# An antibody Fv against riboflavin kinase

The target is riboflavin kinase from Bacillaceae, possibly a single domain of it.

Target sequence: MRENEYLNLPDLQFFLWCQKNYRINKGVFNTIDNWFYTNGVVSIIHRRIYILAFLEFVKREDADFKKRKYIRFGNGGLSKKLHQFMNEIMEQ

Starting Fv, numbered sequentially along each chain: VH: QVQLVQSGAEVKKPGSSVKVSCKASGGTGKFYIINWVRQAPGQGLEWMGGIIHFIGIANYAQKFQGRVTITADKSTSTAYMELSSLRSEDTAVYYCARQDLPIRVSPEDKYVWGQGTTVTVSS VL: QSVLTQPPSASGTPGQRVTISCSGSSSDFASYSVNWYQQLPGTAPKLLIYDNNKRPSGVPDRFSGSKSGTSASLAISGLQSEDEADYYCAAFPDTTIAIVFGGGIKLTVL

Predicted structure:
């Protein structure tokens, strides 16, 4: 019932939902949001969809995700993982 | 070119459910929305809901909330729409429509429609 | 469900330019992207214009789209008998995943 409402939540509540489901802190969340904005995703709802898709991409590639206190991006960090996501998921 | 092929026509009794499938082929994209749109005889187009295929999150029109369930099977590139508690006014052609989300997508693949599935609800 | 307003019908003669309108009910419409669809009886809608004013390949350049404020327009120049069809605008909100359809307009070519 509430699952489809998360995309329409106020900004704080959307972040809190992402934090609960993907173990992401606010600073990293804001960095991802801004990265998509500067890369042409200016629509708020589209940017939220991109954020969720990216977090799901990272989660699915991490076999140890459930053991993490915080989300991990692997070698090369967040920047490399963002570029990998764009190349593998968005540019196909 | 992306193509959407829907399941065949259905005749249903009031109170039952229908599940329509929508299979994508001919494309390589992974990041899109499958929308479900219906059209009753002599009426306009009506959005029922949609699903973000990559992450499996659905959103529904308020009118259909509680009666419609939209799901996706990534292994078969197939989306499903199930409408329950059918009434005669649910008689319509049901379309799936793909909306690709990447910024740089070929125009012919960005918005693609299935052929439609006629659902007739009669006693 | 929100509805975009279209007149129920329009008509023109071969060779004329006709304009079909689509009006949003609020200022939020300014941030929506608008598509236009042509529908012949018994067929799926065909995309004519996407993202306000873009034309897919295979659609003649006599079809054009525009959007200003709370209104969007589809213009058809050099009207032909095969243009007789139903035409729908569809808006894609910026704040939610949805499609808002206009009520459709029946274009008759006399």
């Amino acid at each position: 019932m509430r699952e489809n409402e998360y995309l329409n939540l106020p900004d704080l509540q959307f972040f809190l939902w992402c934090q609960k489901n993907y173990r992401i802190n606010k600073g990293v969340f804001n960095t991802i949001d801004n990265w998509f904005y500067t890369n042409g995703v200016v629509s708020i709802i589209h940017r939220r969809i991109y954020i969720l898709a990216f977090l799901e991409f990272v989660k699915r590639e991490d076999a140890d995700f459930k053991k993490r206190k915080y989300i991990r991006f692997g070698n090369g960090g967040l920047s490399k993982k963002l570029h990998q996501f764009m190349n593998e998921i968005m540019e196909q | 070119q992306v193509q959407l092929v829907q399941s065949g026509a259905e005749v249903k009794k009031p109170g039952s459910s229908v599940k329509v499938s929508c299979k994508a082929s001919g494309g390589t994209g992974k990041f899109y929305i499958i929308n479900w749109v219906r059209q009753a005889p002599g009426q306009g187009l009506e959005w029922m809901g949609g699903i973000i295929h990559f992450i499996g999150i659905a959103n529904y029109a308020q009118k259909f909330q509680g009666r419609v369930t939209i799901t996706a099977d990534k292994s078969t590139s197939t989306a499903y729409m199930e409408l329950s508690s059918l009434r005669s006014e649910d008689t319509a052609v049901y379309y799936c429509a793909r909306q690709d989300l990447p910024i740089r997508v070929s125009p012919e693949d960005k918005y693609v429609w299935g052929q439609g599935t006629t659902v007739t609800v009669s006693s | 469900q929100s509805v975009l307003t279209q007149p129920p019908s329009a008509s023109g003669t071969p060779g004329q330019r006709v304009t079909i309108s689509c009006s949003g009910s609020s200022s939020d419409f300014a941030s929506y992207s608008v598509n236009w669809y042509q529908q012949l009886p018994g067929t799926a809608p065909k995309l004519l214009i996407y993202d306000n004013n873009k034309r897919p390949s295979g659609v003649p350049d006599r079809f054009s789209g525009s959007k200003s404020g709370t209104s969007a327009s589809l213009a058809i120049s050099g009207l032909q008998s095969e243009d007789e069809a139903d035409y729908y605008c569809a808006a894609f909100p910026d704040t939610t995943i949805a499609i808002v359809f206009g009520g459709g307009i029946k274009l008759t070519v006399l």

All structures and binding changes described here are computed predictions, not measurements.

## Heavy CDR2 and the CDR3 loops

The first variant combines heavy I52W and I103L, and predicted binding is much weaker. In the starting design, heavy I52 rests against target I49 and heavy I103 against target G40. The variant cannot be placed reliably on the target, so neither mutation can be singled out. The starting design remains the template, the best design so far and the basis of the next variant.

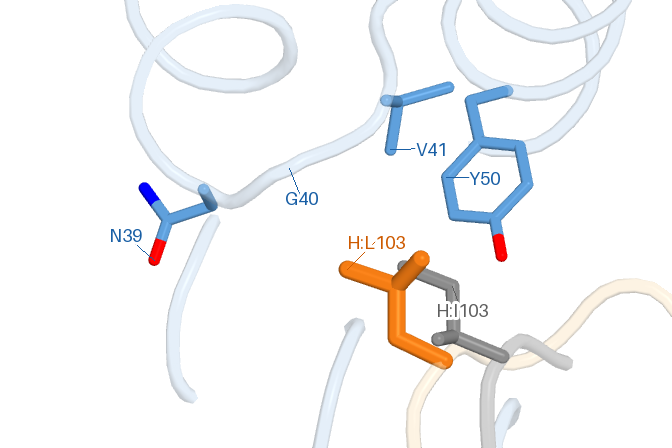
Heavy I103L near target G40, V41 and Y50, with the old side chain gray, the new one orange and target residues blue. These views use one predicted model apiece and draw its polar contacts as dashes; the description keeps to bonds found in a majority of the models.

Heavy I55L is predicted to be helpful. Leucine keeps the contacts with target L52 and A53 and gives up the one with E56, perhaps a better fit for a nonpolar side chain. Hydrogen bonds also appear between heavy Q99 and target H46, and between the backbones of light D94 and target I44. This variant becomes the template.

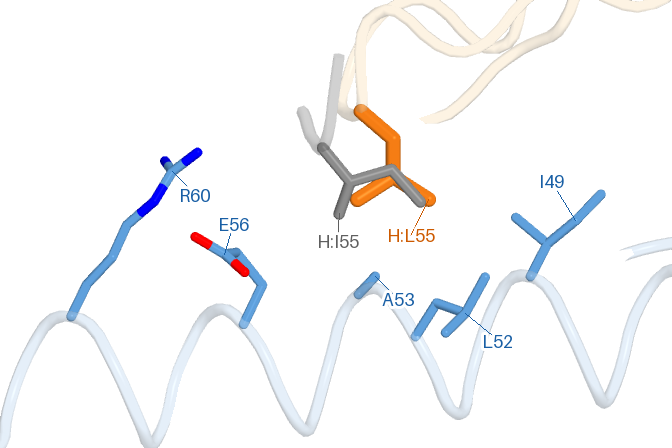
Heavy I55L beside target L52, A53 and E56.

Light T96S leaves predicted binding about the same. Threonine donates or accepts a hydrogen bond at target N8, whereas serine only grazes N8 and I45. The bond from heavy Q99 to target H46 also disappears, which suggests that neither bond is essential. The template keeps threonine.

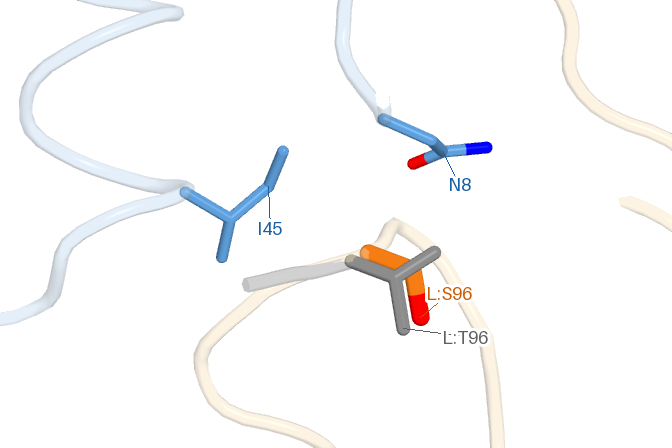
Light T96S beside target N8 and I45.

With heavy I52L, the Fv is predicted to bind far more weakly. Isoleucine lies against target I49, but its isomer yields no dependable model of the complex. Since size and hydrophobicity hardly change, shape is the likely cause: isoleucine branches at the β-carbon, leucine one carbon farther out.

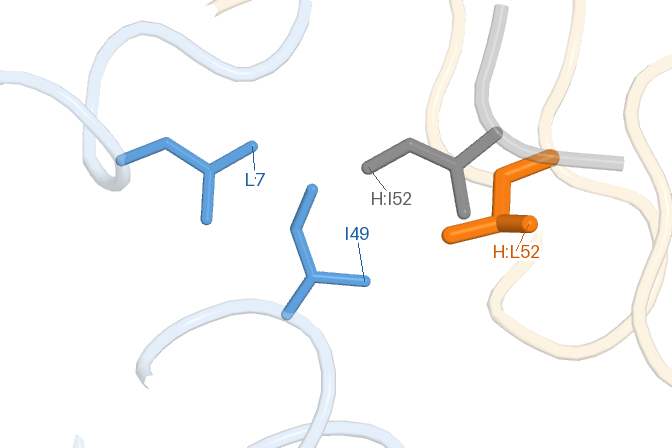
Heavy I52L near target L7 and I49.

Heavy I52V together with light T95Y is predicted to be harmless, though no improvement. Valine, also β-branched, preserves the contact with target I49. Light Y95, like the threonine before it, only brushes target N8 and I45. Heavy R104 gains a contact with target M90, while heavy Q99 loses its bond to target H46. The template is unchanged.

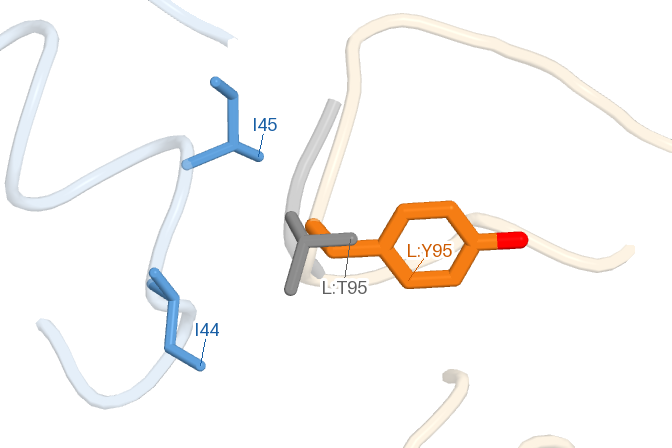
Light T95Y next to target I44 and I45.

## The surface around target I49 and Y50

Pairing heavy F31M with L101A is expected to reduce affinity. Methionine reaches the same target residues as phenylalanine: I49, Y50, A53 and I89. Alanine touches target Y50 but lacks the leucine's contacts with H46 and I49 and its backbone hydrogen bond to Y50. Light I97 also parts from target I49. Thinner hydrophobic cover plausibly explains the result, although neither mutation is tested alone.

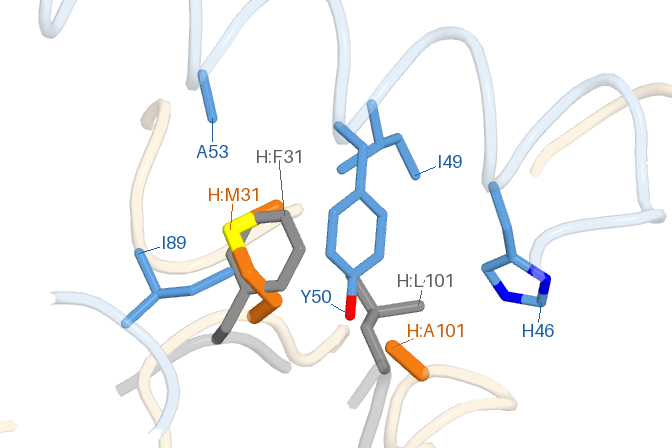
Heavy F31M and L101A among target H46, I49, Y50, A53 and I89.

Heavy I52Y is predicted to be harmful. Where isoleucine meets only target I49, tyrosine adds H46 and Y50 and forms a hydrogen bond to H46. However, the Fv shifts: heavy K30 gains contacts, while heavy F31 leaves target I49 and A53. Making room for the ring appears to cost more than the new contacts return.

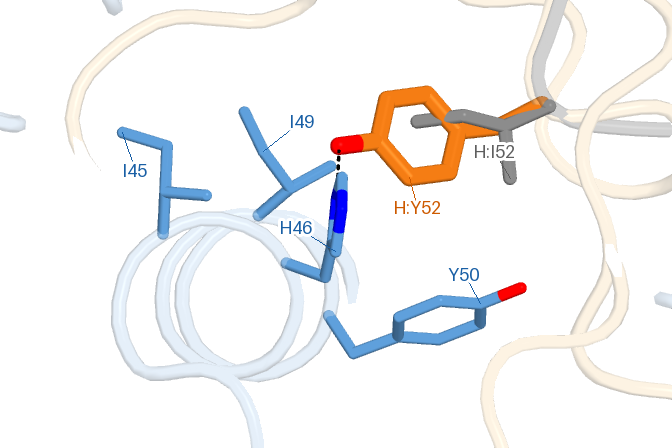
Heavy I52Y near target H46, I49 and Y50, with the old binder superimposed on the new pose.

## Polar contacts and their hydrophobic neighbors

Predicted binding is weaker when heavy K30A accompanies light D94H. Alanine cannot form the lysine's salt bridge to target E88 and only skims I89 and Q92. Light H94 retains the backbone hydrogen bond to target I45 but loses the one to I44. Either loss could contribute.

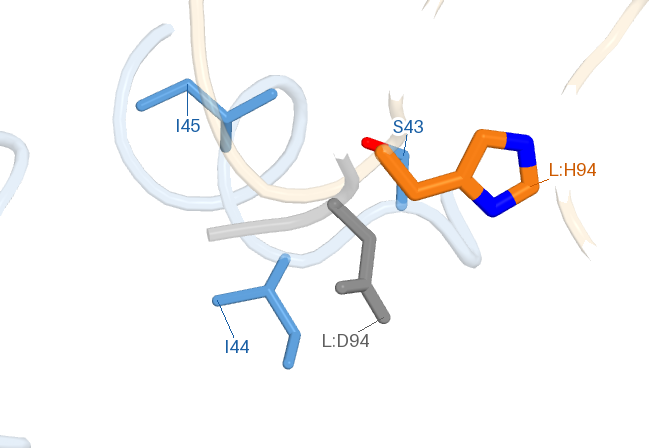
Light D94H alongside target S43, I44 and I45.

Heavy A58T with L101S is expected to reduce affinity sharply. In the template, the backbone of heavy A58 bonds to target N4, and heavy L101 covers target H46 and I49. The variant has no trustworthy pose to inspect. A small polar serine would probably cover this surface poorly, consistent with the earlier alanine variant, but A58T may share the responsibility.

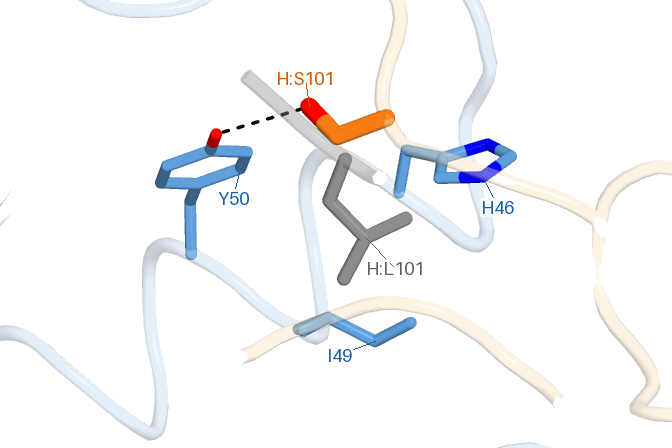
Heavy L101S near target H46, I49 and Y50.

The combination of heavy I52R and F54V is predicted to be very harmful. The original residues meet target I49 and A53, respectively, and no reliable complex emerges once they are replaced. A long, charged arginine seems ill suited to the nonpolar site at I49, though its effect cannot be separated from that of F54V.

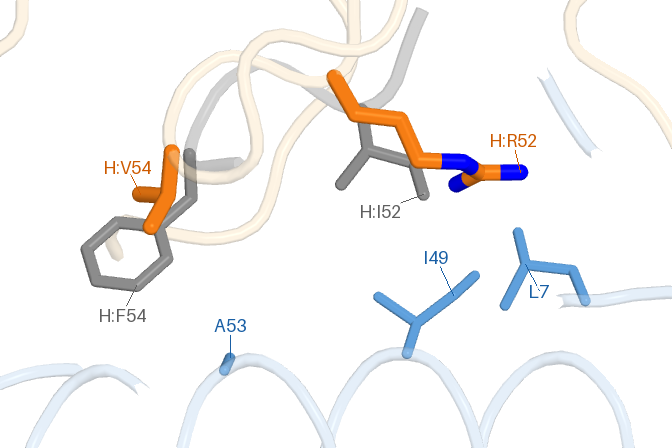
Heavy I52R and F54V near target L7, I49 and A53.

Heavy K30R is predicted to be neutral. The charge is retained, but the salt bridge to target E88 gives way to a hydrogen bond with Q92. Heavy P102 gains a contact with target H46, and heavy L101 loses its backbone bond to target Y50. These exchanges may roughly cancel, and the template keeps lysine.

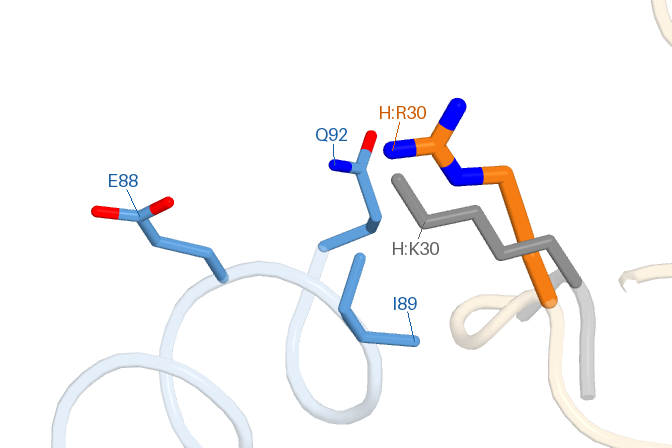
Heavy K30R beside target E88, I89 and Q92.

The light T95L variant is predicted to bind more weakly. Neither side chain makes much contact with the target, and tyrosine is tolerated here alongside heavy I52V, so local packing and bulk do not explain the result. The effect may be indirect: light D94 loses its backbone bond to target I44, and heavy Q99 and L101 disengage from target H46, despite gains along heavy CDR2.

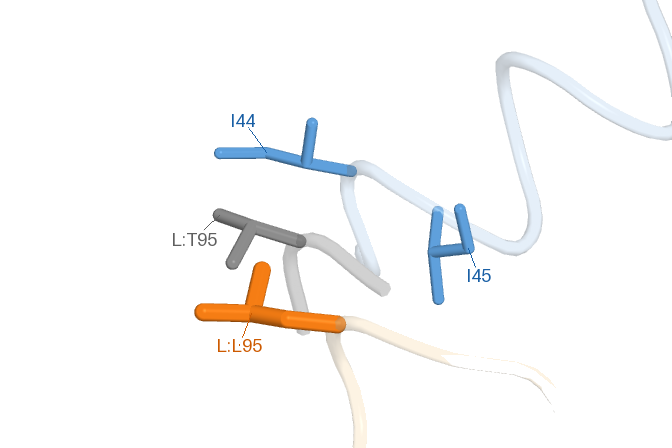
Light T95L next to target I44 and I45.

## The patch around target A53

For heavy F54L, predicted binding is much stronger. Phenylalanine sits against target A53, whereas leucine scarcely reaches it, and the only gain elsewhere is closer contact between heavy K30 and target E88. These contacts do not account for so large a change, though a smaller, flexible side chain may be easier to accommodate. The mutation joins heavy I55L in the template.

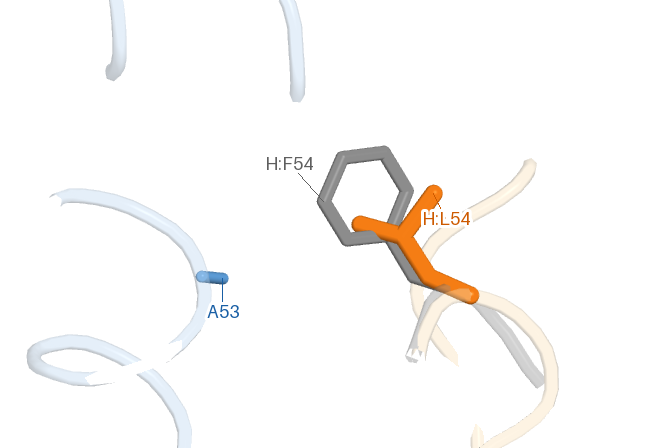
Heavy F54L beside target A53.

Heavy F31L combined with I52V is expected to enhance affinity. Both keep their target partners: I49, Y50, A53 and I89 for leucine, and I49 for valine. Heavy K30 gains hydrogen bonds to the backbones of target E88 and I89, while heavy I103 leaves target G40. Smaller side chains may let heavy CDR1 settle closer, but neither mutation is isolated. Both enter the template.

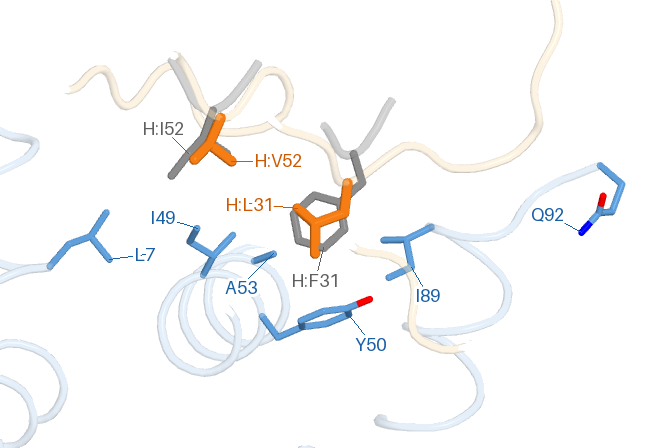
Heavy F31L and I52V among target L7, I49, Y50, A53 and I89.

## The flanks of the hydrophobic surface

Heavy R104Y with light D94S makes little difference to predicted binding. Tyrosine takes over the arginine's contact with target M90. Serine preserves both backbone bonds to target I44 and I45 and adds a backbone hydrogen bond to S43, suggesting that main-chain geometry matters more here than negative charge. Neither mutation is carried forward.

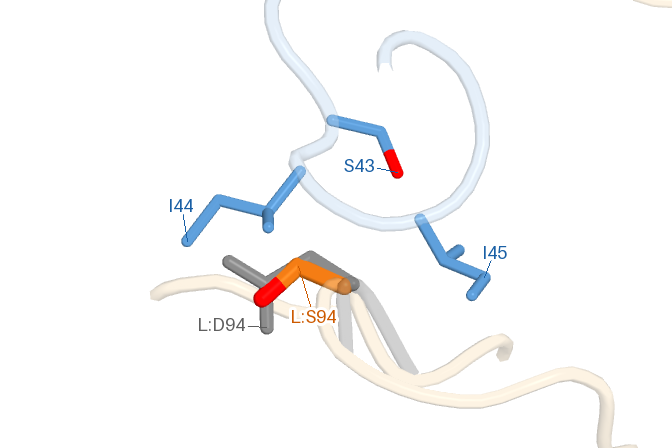
Light D94S alongside target S43, I44 and I45.

A variant bearing heavy L55Y and P102I is predicted to bind more weakly. Tyrosine keeps the contact with target A53, bonds to its backbone and reaches E56. Isoleucine meets target I89 and M90, where proline only grazes Y50. Yet heavy L31 loses target A53 and I89, heavy K30 loses its bond to the target E88 backbone, and heavy K74 approaches the similarly charged target R60. The larger residues may displace heavy CDR1, and the template stands.

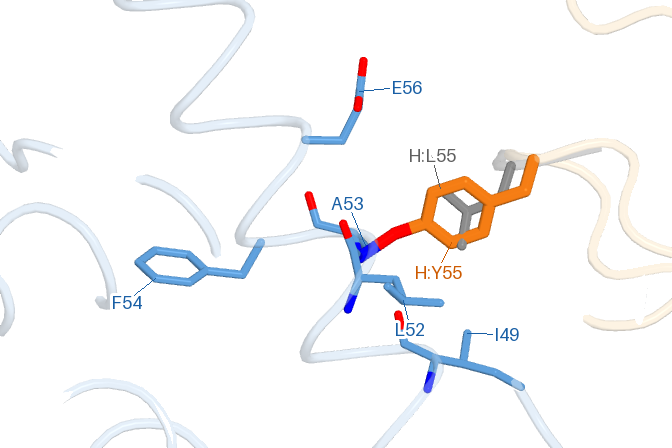
Heavy L55Y near target I49, L52, A53 and E56.

## The interface as a whole

The best design carries heavy F31L, I52V, F54L and I55L with the light chain unchanged, and is predicted to bind far more tightly than the starting Fv.

Final sequences: VH: QVQLVQSGAEVKKPGSSVKVSCKASGGTGKLYIINWVRQAPGQGLEWMGGIVHLLGIANYAQKFQGRVTITADKSTSTAYMELSSLRSEDTAVYYCARQDLPIRVSPEDKYVWGQGTTVTVSS VL: QSVLTQPPSASGTPGQRVTISCSGSSSDFASYSVNWYQQLPGTAPKLLIYDNNKRPSGVPDRFSGSKSGTSASLAISGLQSEDEADYYCAAFPDTTIAIVFGGGIKLTVL

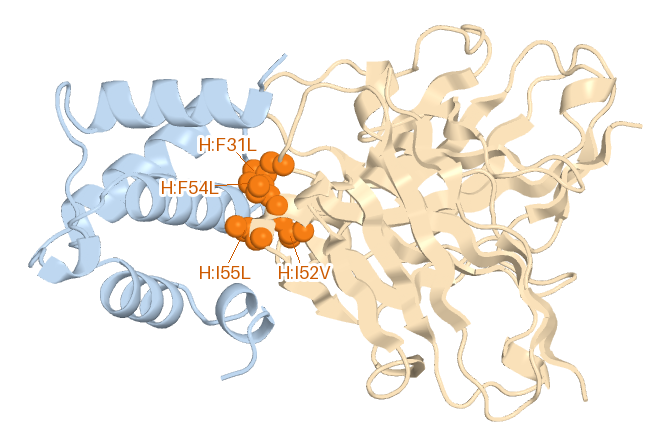
The final complex, with the target pale blue, the binder pale orange and side chains that differ from the start as orange spheres.

The predictions favor moderately sized aliphatic side chains over the target's helical surface at I49, Y50 and A53. Leucine suits heavy 31, 55 and 101, and is preferred to phenylalanine at heavy 54 despite making little contact. Heavy 52 is best kept compact and β-branched, as valine or isoleucine. In the final model, heavy I103 extends the hydrophobic cover to target F36, V41 and M86.

Around this center, the favored designs keep a long, basic residue at heavy 30, near target E88, and aspartate or serine at light 94, whose backbone pairs with target I44 and I45. The predictions argue against leucine, aromatics or arginine at heavy 52 and against leucine at light 95. On the less certain evidence of paired mutations, they also disfavor shortening heavy 101 and adding bulk at heavy 55 and 102, where new contacts come at the expense of existing ones.